Student: The target is a bacterial PreQ(1) synthase, with this sequence: MGQDTEKKAANRNEVKTYEDIDITILKALPNPATEAYEIKIKVPEFTFLGVQEQPDFATIYMTFYPKNKIIELRALKHYVYQLRNIVVSYERLINIVYDHLVEIYQPERLRLVMVFNPRGGISSRLTIDSDWNIRGGKDEYQTWSEGIDSWLEV

The starting design is a 69-residue minibinder: DPEDFAQELFLLYLDQLLSDDDEDWPVEIEVTFRLKDEDDDGVVEQRFRLRKDGGKITVRLQVSYFKSR

Co-folded model of the target and the binder:
């Protein structure tokens, strides 16, 4: 009740909310390999709307360890393009995208990093890893992160 | 056959990048296989990277062998 009533009712042209992020745009292909392997995908720049409806920009880094399904890249492009009309916080965005990727592709492991362009002199980097459970933030996974994303290597 | 899978994935993703003429969506994909050598103690790493930017596709292929002790 309270959260929904606090949102502006808006006749905004094509502006949508995080609830409108469409998972059905994602498409899967069969994984042809029987051996374990790693797929890294970088989307250097995508656009979305911040919570004040201002344009924001970010980079997506994905690391997949596929099970039965792999990403069809053209569908990924269209999925990411939809974000340009979505008003959403950084934290909500990465969690929704993570959940959609896990639901469609059901990977053995997924690591998702979003690096948001600076705003007011502050830049943000958010990370979700299915194996971080691990999600308790164990130190043994810090070297993993550095090996997956050379732009973030220290 | 591990080498066949790496080639199949390479061609699959290359074809997807070639068939999309959208020059405004740059993307990079890197695939890495690590396969045991027949002698059990070595590892063969096969890696390819495809980068699409401004309609140009860059390809890098790498095979490395890491011998255990």
């Amino acid at each position: 009740m309270g959260q929904d009533t606090e949102k502006k009712a808006a006749n905004r042209n094509e502006v949508k909310t995080y609830e409108d992020i469409d998972i059905t745009i994602l498409k899967a292909l069969p994984n042809p390999a029987t051996e374990a392997y790693e797929i890294k995908i970088k989307v250097p720049e995508f656009t979305f709307l911040g919570v004040q409806e201002q344009p924001d920009f970010a980079t997506i880094y994905m690391t997949f360890y596929p099970k039965n399904k792999i990403i069809e890249l053209r569908a990924l492009k269209h999925y990411v393009y939809q974000l340009r009309n979505i008003v959403v916080s950084y934290e909500r965005l990465i969690n929704i995208v993570y959940d959609h990727l896990v639901e469609i592709y059901q990977p053995e492991r997924l690591r998702l990093v979003m690096v948001f362009n600076p705003r007011g002199g502050i830049s943000s980097r958010l990370t979700i890893d299915s194996d971080w459970n691990i999600r308790g933030g164990k130190d043994e996974y810090q070297t993993w992160s550095e090996g997956i994303d050379s732009w973030l290597e220290v | 056959d591990p080498e066949d899978f790496a080639q199949e994935l390479f061609l699959l993703y290359l074809d997807q990048l070639l068939s999309d003429d959208d020059e405004d969506w740059p993307v990079e994909i890197e695939v890495t296989f690590r396969l045991k050598d027949e002698d059990d103690d070595g590892v063969v790493e096969q890696r390819f990277r495809l980068r699409k930017d401004g309609g140009k596709i860059t390809v890098r292929l790498q095979v490395s062998y890491f011998k255990s002790r």

Where do they meet?

Tutor: The binder's first helix lies along the target's Leu29, Pro32, Tyr37 and Leu73. A binder loop reaches the target helix bearing Lys77 and Tyr81, and the binder's first strand pairs with the target strand around Glu38 to Lys42. All structures and effects on binding here are computed, so they are plausible estimates rather than measurements.

Student: What happens on changing the binder's leucine 12 to glutamate?

Tutor: The candidate ranks about the same, so the starting design remains the current lead. Either residue rests against the target's Leu29 from the binder helix. Glutamate's methylene groups may supply enough nonpolar surface there.

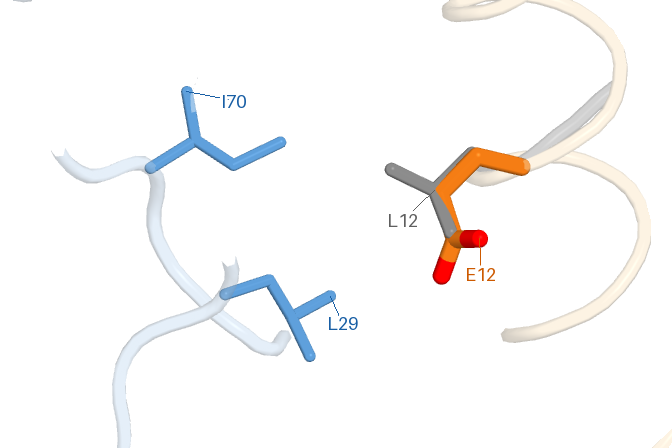
Leucine 12 to glutamate near the target's Leu29 and Ile70, with the old side chain gray, the new one orange and target residues blue. Here and below, any dashes link polar atoms that lie close in one sampled model; the description keeps to bonds found in a majority of the models.

Student: And proline 2 to histidine, at the start of that helix?

Tutor: The prediction hardly moves, and the change is dropped. Proline sits against the target's Glu35, whereas histidine only grazes it, suggesting that this contact contributes little.

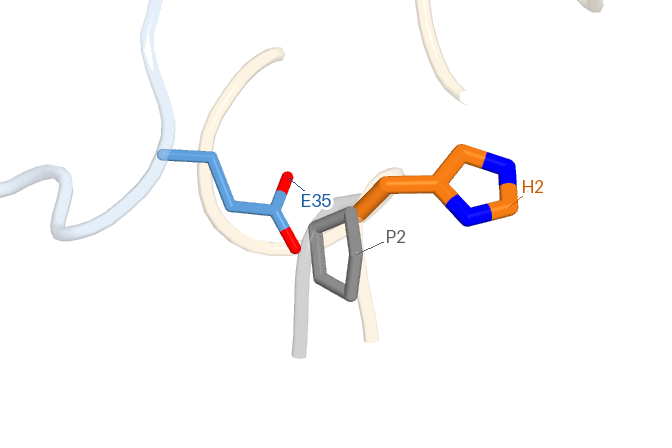
Proline 2 to histidine, beside the target's Glu35.

Student: What about threonine 32 to glutamate, in the binder's strand?

Tutor: The modelled interface deteriorates, so threonine stays. The backbone hydrogen bond to the target's Glu38 survives, but the new side chain puts a negative charge beside that acid. Repulsion is a likely cause, even though the binder's Glu30 is no longer close to Glu38. The binder's Gln16 also loses its packing against the target's Leu73.

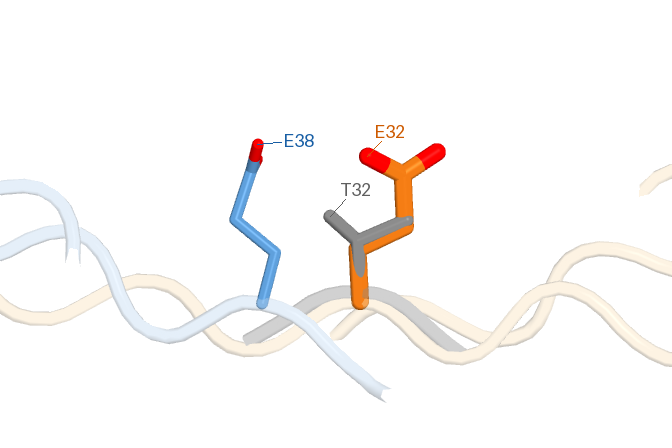
Threonine 32 to glutamate, beside the target's Glu38.

Student: How does tryptophan 25 to proline fare?

Tutor: It ranks far worse and is discarded. From the binder's loop, tryptophan spreads across the target's Val43, Leu76, Lys77 and Tyr81, while proline merely brushes Glu45 and Lys77. The binder's Gln16 and Leu17 also lose their packing against the target's Leu73. A new salt bridge from the binder's Asp24 to Lys77 apparently cannot replace the large ring's nonpolar coverage.

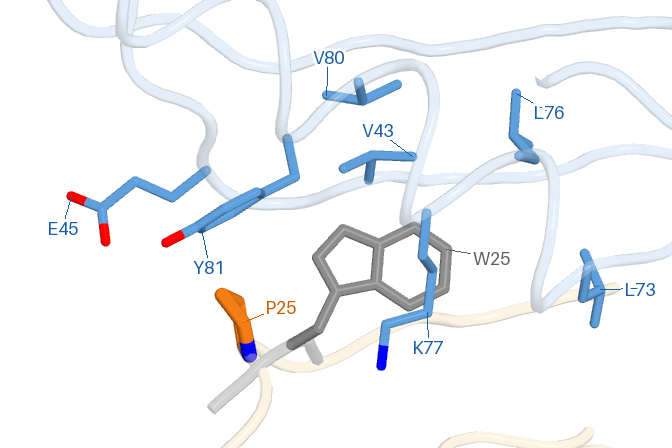
Tryptophan 25 to proline, with target residues including Val43, Leu76, Lys77 and Tyr81.

Student: Next door, what does proline 26 to asparagine do?

Tutor: It comes out ahead in the prediction and becomes the current lead. Both residues touch the target's Pro44, but the surrounding loop adjusts. The binder's Trp25 trades the target's Leu76 for Val80, and its Asp22 shifts its packing from the target's Lys77 to Tyr81, keeping the salt bridge. The binder's Tyr13 loses contact with the target's Ile70. Removing proline's backbone constraint may let the loop settle better.

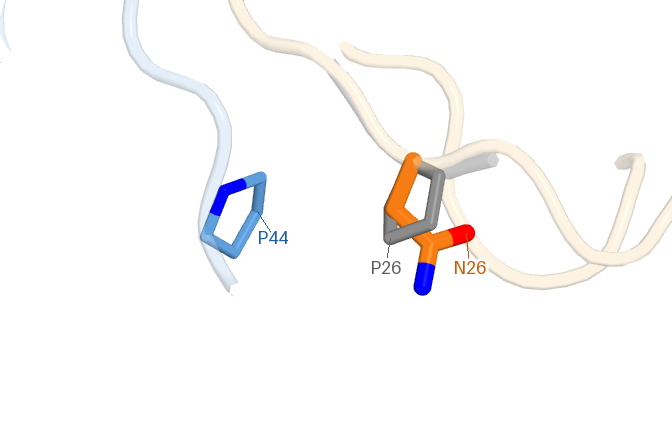
Proline 26 to asparagine, beside the target's Pro44.

Student: With Asn26 in place, what about phenylalanine 5 to tryptophan?

Tutor: It ranks level with the current lead and is not kept. The larger ring retains the helix's contacts with the target's Pro32 and Ala33, reaches Tyr37 and hydrogen-bonds to Glu35. There seems to be room for it, but the extra contacts bring no predicted gain.

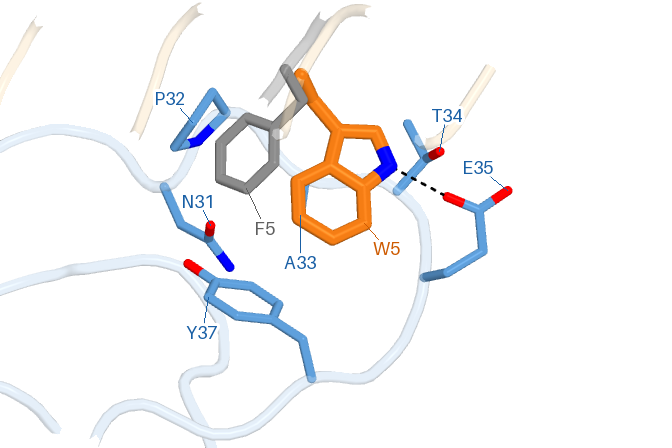
Phenylalanine 5 to tryptophan, with target residues including Pro32, Ala33, Glu35 and Tyr37.

Student: And leucine 9 to phenylalanine, a turn along the helix?

Tutor: By the model, that candidate is less likely to bind, so leucine stays. Leucine meets the target's Tyr37, while phenylalanine also reaches Pro32, Ile39 and Ile70. The contacts alone do not explain the setback. Perhaps the rigid ring fits awkwardly between helix and target, since touching more residues need not mean fitting better.

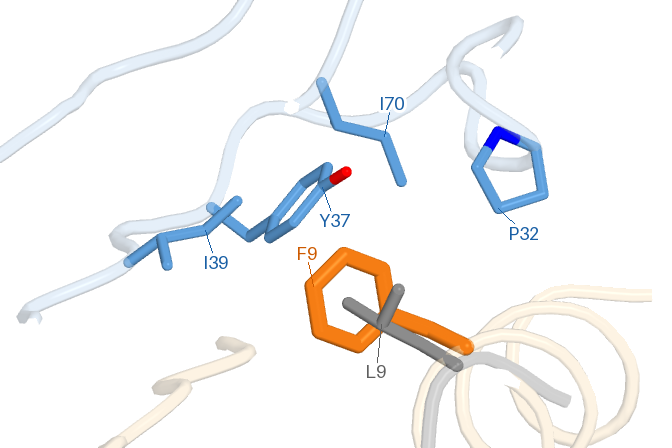
Leucine 9 to phenylalanine, among the target's Pro32, Tyr37, Ile39 and Ile70.

Student: What comes of isoleucine 29 to glutamate?

Tutor: The modelled interface deteriorates sharply, and the change is rejected. Isoleucine reaches from the binder's strand to the target's Leu73, whereas glutamate lies against Ile39 instead. These neighbours are hydrophobic, so the likely cost is shielding a charge from water with no partner to compensate.

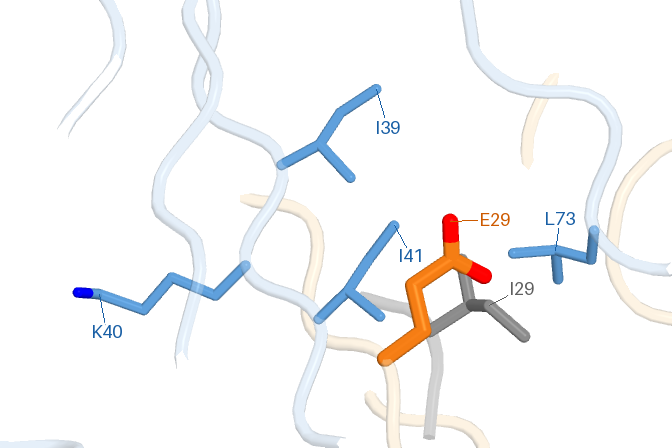
Isoleucine 29 to glutamate, near the target's Ile39, Lys40, Ile41 and Leu73.

Student: How about glutamate 28 to aspartate?

Tutor: The ranking is essentially unchanged, and Glu28 stays. The shorter side chain no longer lies against the target's Lys42, but the backbone hydrogen bond to that residue persists. Strand pairing probably matters more here than side-chain length.

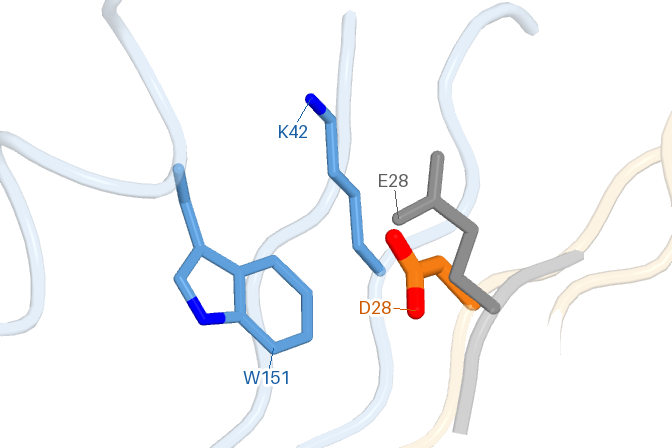
Glutamate 28 to aspartate, with the target's Lys42 and Trp151.

Student: Back in the loop, what does aspartate 22 to tyrosine do?

Tutor: It is expected to hurt and is not adopted. Aspartate forms a salt bridge with the target's Lys77, and both touches and hydrogen-bonds to Tyr81. Neutral, bulky tyrosine loses all of this and only skims Arg74 and Lys77. The binder's Trp25 also leaves the target's Val43 and Val80 and meets Leu73, so the small acid may help position the whole loop.

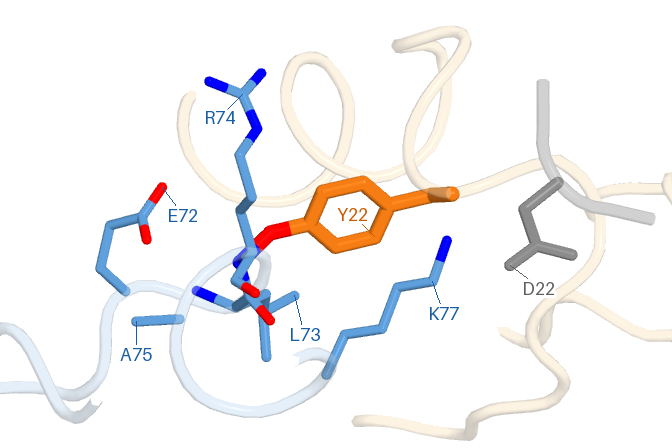
Aspartate 22 to tyrosine, with the old binder laid onto the new pose and target residues including Leu73, Arg74 and Lys77.

Student: And serine 19 to alanine, at the end of the helix?

Tutor: The candidate ties with the current lead, which stands. Serine has only a glancing contact with the target's Arg74, while with alanine a backbone hydrogen bond to it appears. The serine hydroxyl seems dispensable.

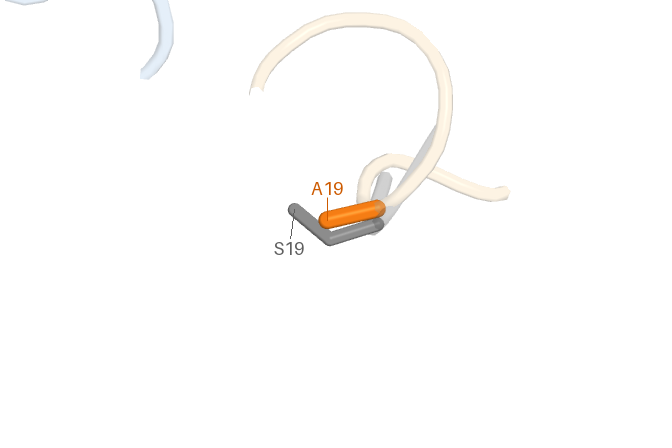
Serine 19 to alanine, with no target residue close enough to be drawn.

Student: What about alanine 6 to leucine?

Tutor: The modelled interface improves, and this candidate becomes the current lead, carrying Asn26 as well. Neither helix residue touches the target steadily. Elsewhere, the binder's Phe33 gains contact with the target's Glu35, and its Gln16 loses packing against the target's Leu73. Those shifts do not clearly explain the gain. Leucine might firm up the binder's own fold, but that is conjecture.

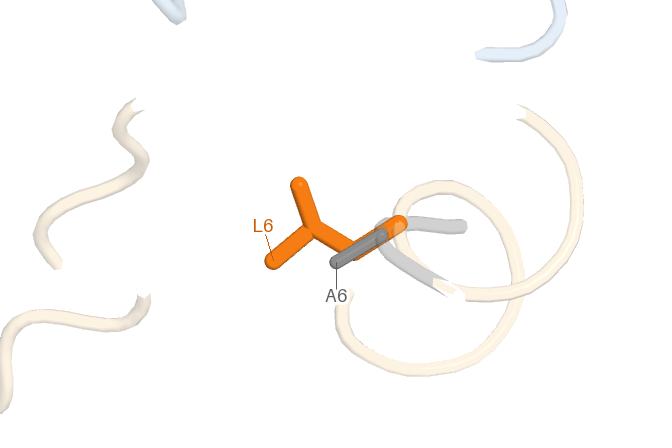
Alanine 6 to leucine, with no target residue near enough to be drawn.

Student: On that background, how does phenylalanine 5 to tyrosine fare?

Tutor: It makes no real difference to the prediction, so phenylalanine stays. Tyrosine keeps the target's Pro32 and Ala33, loses Tyr37 and adds a hydrogen bond to Thr34. As with tryptophan, an aromatic ring over Pro32 and Ala33 seems to suffice, and an added polar contact brings no evident reward.

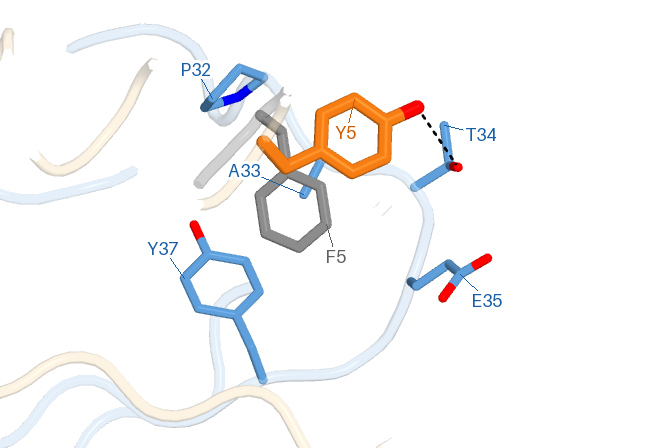
Phenylalanine 5 to tyrosine, with target residues including Pro32, Ala33, Thr34 and Tyr37.

Student: And valine 27 to isoleucine, in the strand?

Tutor: It comes out neither ahead nor behind and is set aside. Valine lightly touches the target from Ile41 to Pro44, and the longer isoleucine settles against Ile41. The site appears to accept either branched nonpolar side chain.

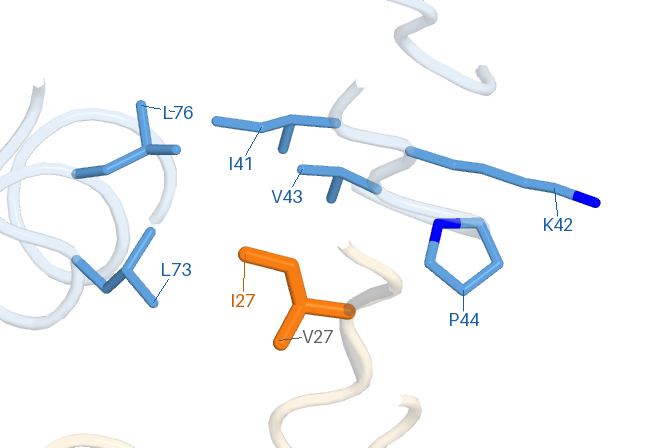
Valine 27 to isoleucine, with target residues including Ile41, Lys42, Val43 and Pro44.

Student: What does glutamate 30 to glutamine do?

Tutor: The ranking stays much the same, and Glu30 is retained. Glutamine removes a negative charge near the target's Glu38 and preserves the backbone hydrogen bond to Lys40. That repulsion appears to cost little, unlike the one introduced at binder position 32. Water or the positive Lys40 may soften it.

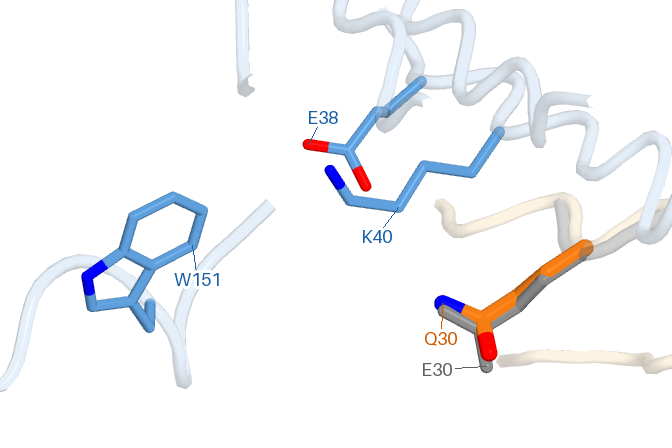
Glutamate 30 to glutamine, with the target's Glu38, Lys40 and Trp151.

Student: And leucine 17 to asparagine, in the helix?

Tutor: This candidate falls far behind in the prediction, so leucine stays. Leucine nestles against the target's Leu73, which the shorter, polar asparagine scarcely reaches. The binder's Ile29 also loses the target's Ile41, suggesting that helix and strand share a hydrophobic cluster that depends on Leu17.

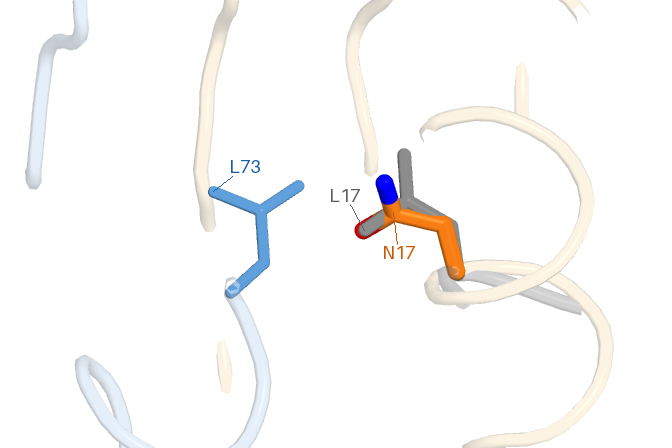
Leucine 17 to asparagine, beside the target's Leu73.

Student: Which design ranks best overall?

Tutor: The one combining proline 26 to asparagine with alanine 6 to leucine. It ranks far better than the start, and its interface is confidently predicted. Its sequence is: DPEDFLQELFLLYLDQLLSDDDEDWNVEIEVTFRLKDEDDDGVVEQRFRLRKDGGKITVRLQVSYFKSR

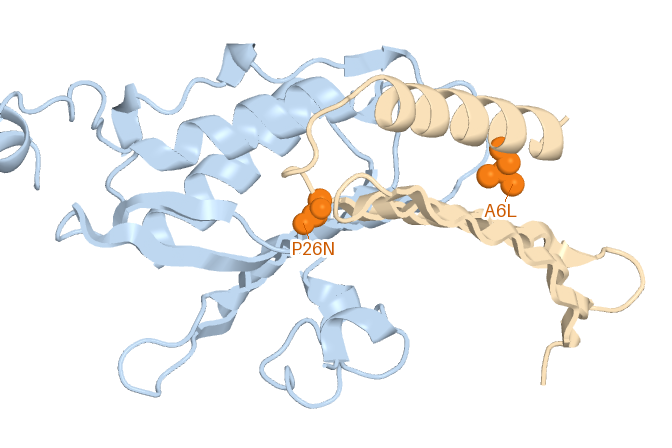
The whole final complex, with the target pale blue, the binder pale orange and the side chains changed from the start as orange spheres.

Student: So what does this target want from a binder?

Tutor: The predictions favor a hydrophobic centre, with the binder's Leu17 and Ile29 against the target's Leu73 and Ile41, and its large Trp25 ring across the target's Val43, Lys77, Val80 and Tyr81. Beside that, they favor a small acid at binder position 22 to engage the target's Lys77 and Tyr81.

The binder's strand pairs through its backbone at positions 28, 30 and 32 with the target's Lys42, Lys40 and Glu38, and tolerates conservative changes at 28 and 30. In the binder's helix, any of the three aromatics suits position 5, over the target's Pro32 and Ala33, while position 9 prefers leucine to phenylalanine. Asparagine at 26 and leucine at 6 are favored too, probably for indirect reasons.

The changes predicted to hurt most, and so the first to avoid, put a polar side chain at binder position 17, a charge at 29 or proline in place of Trp25. The predictions also argue against tyrosine at 22 and an acid at 32, next to the target's Glu38.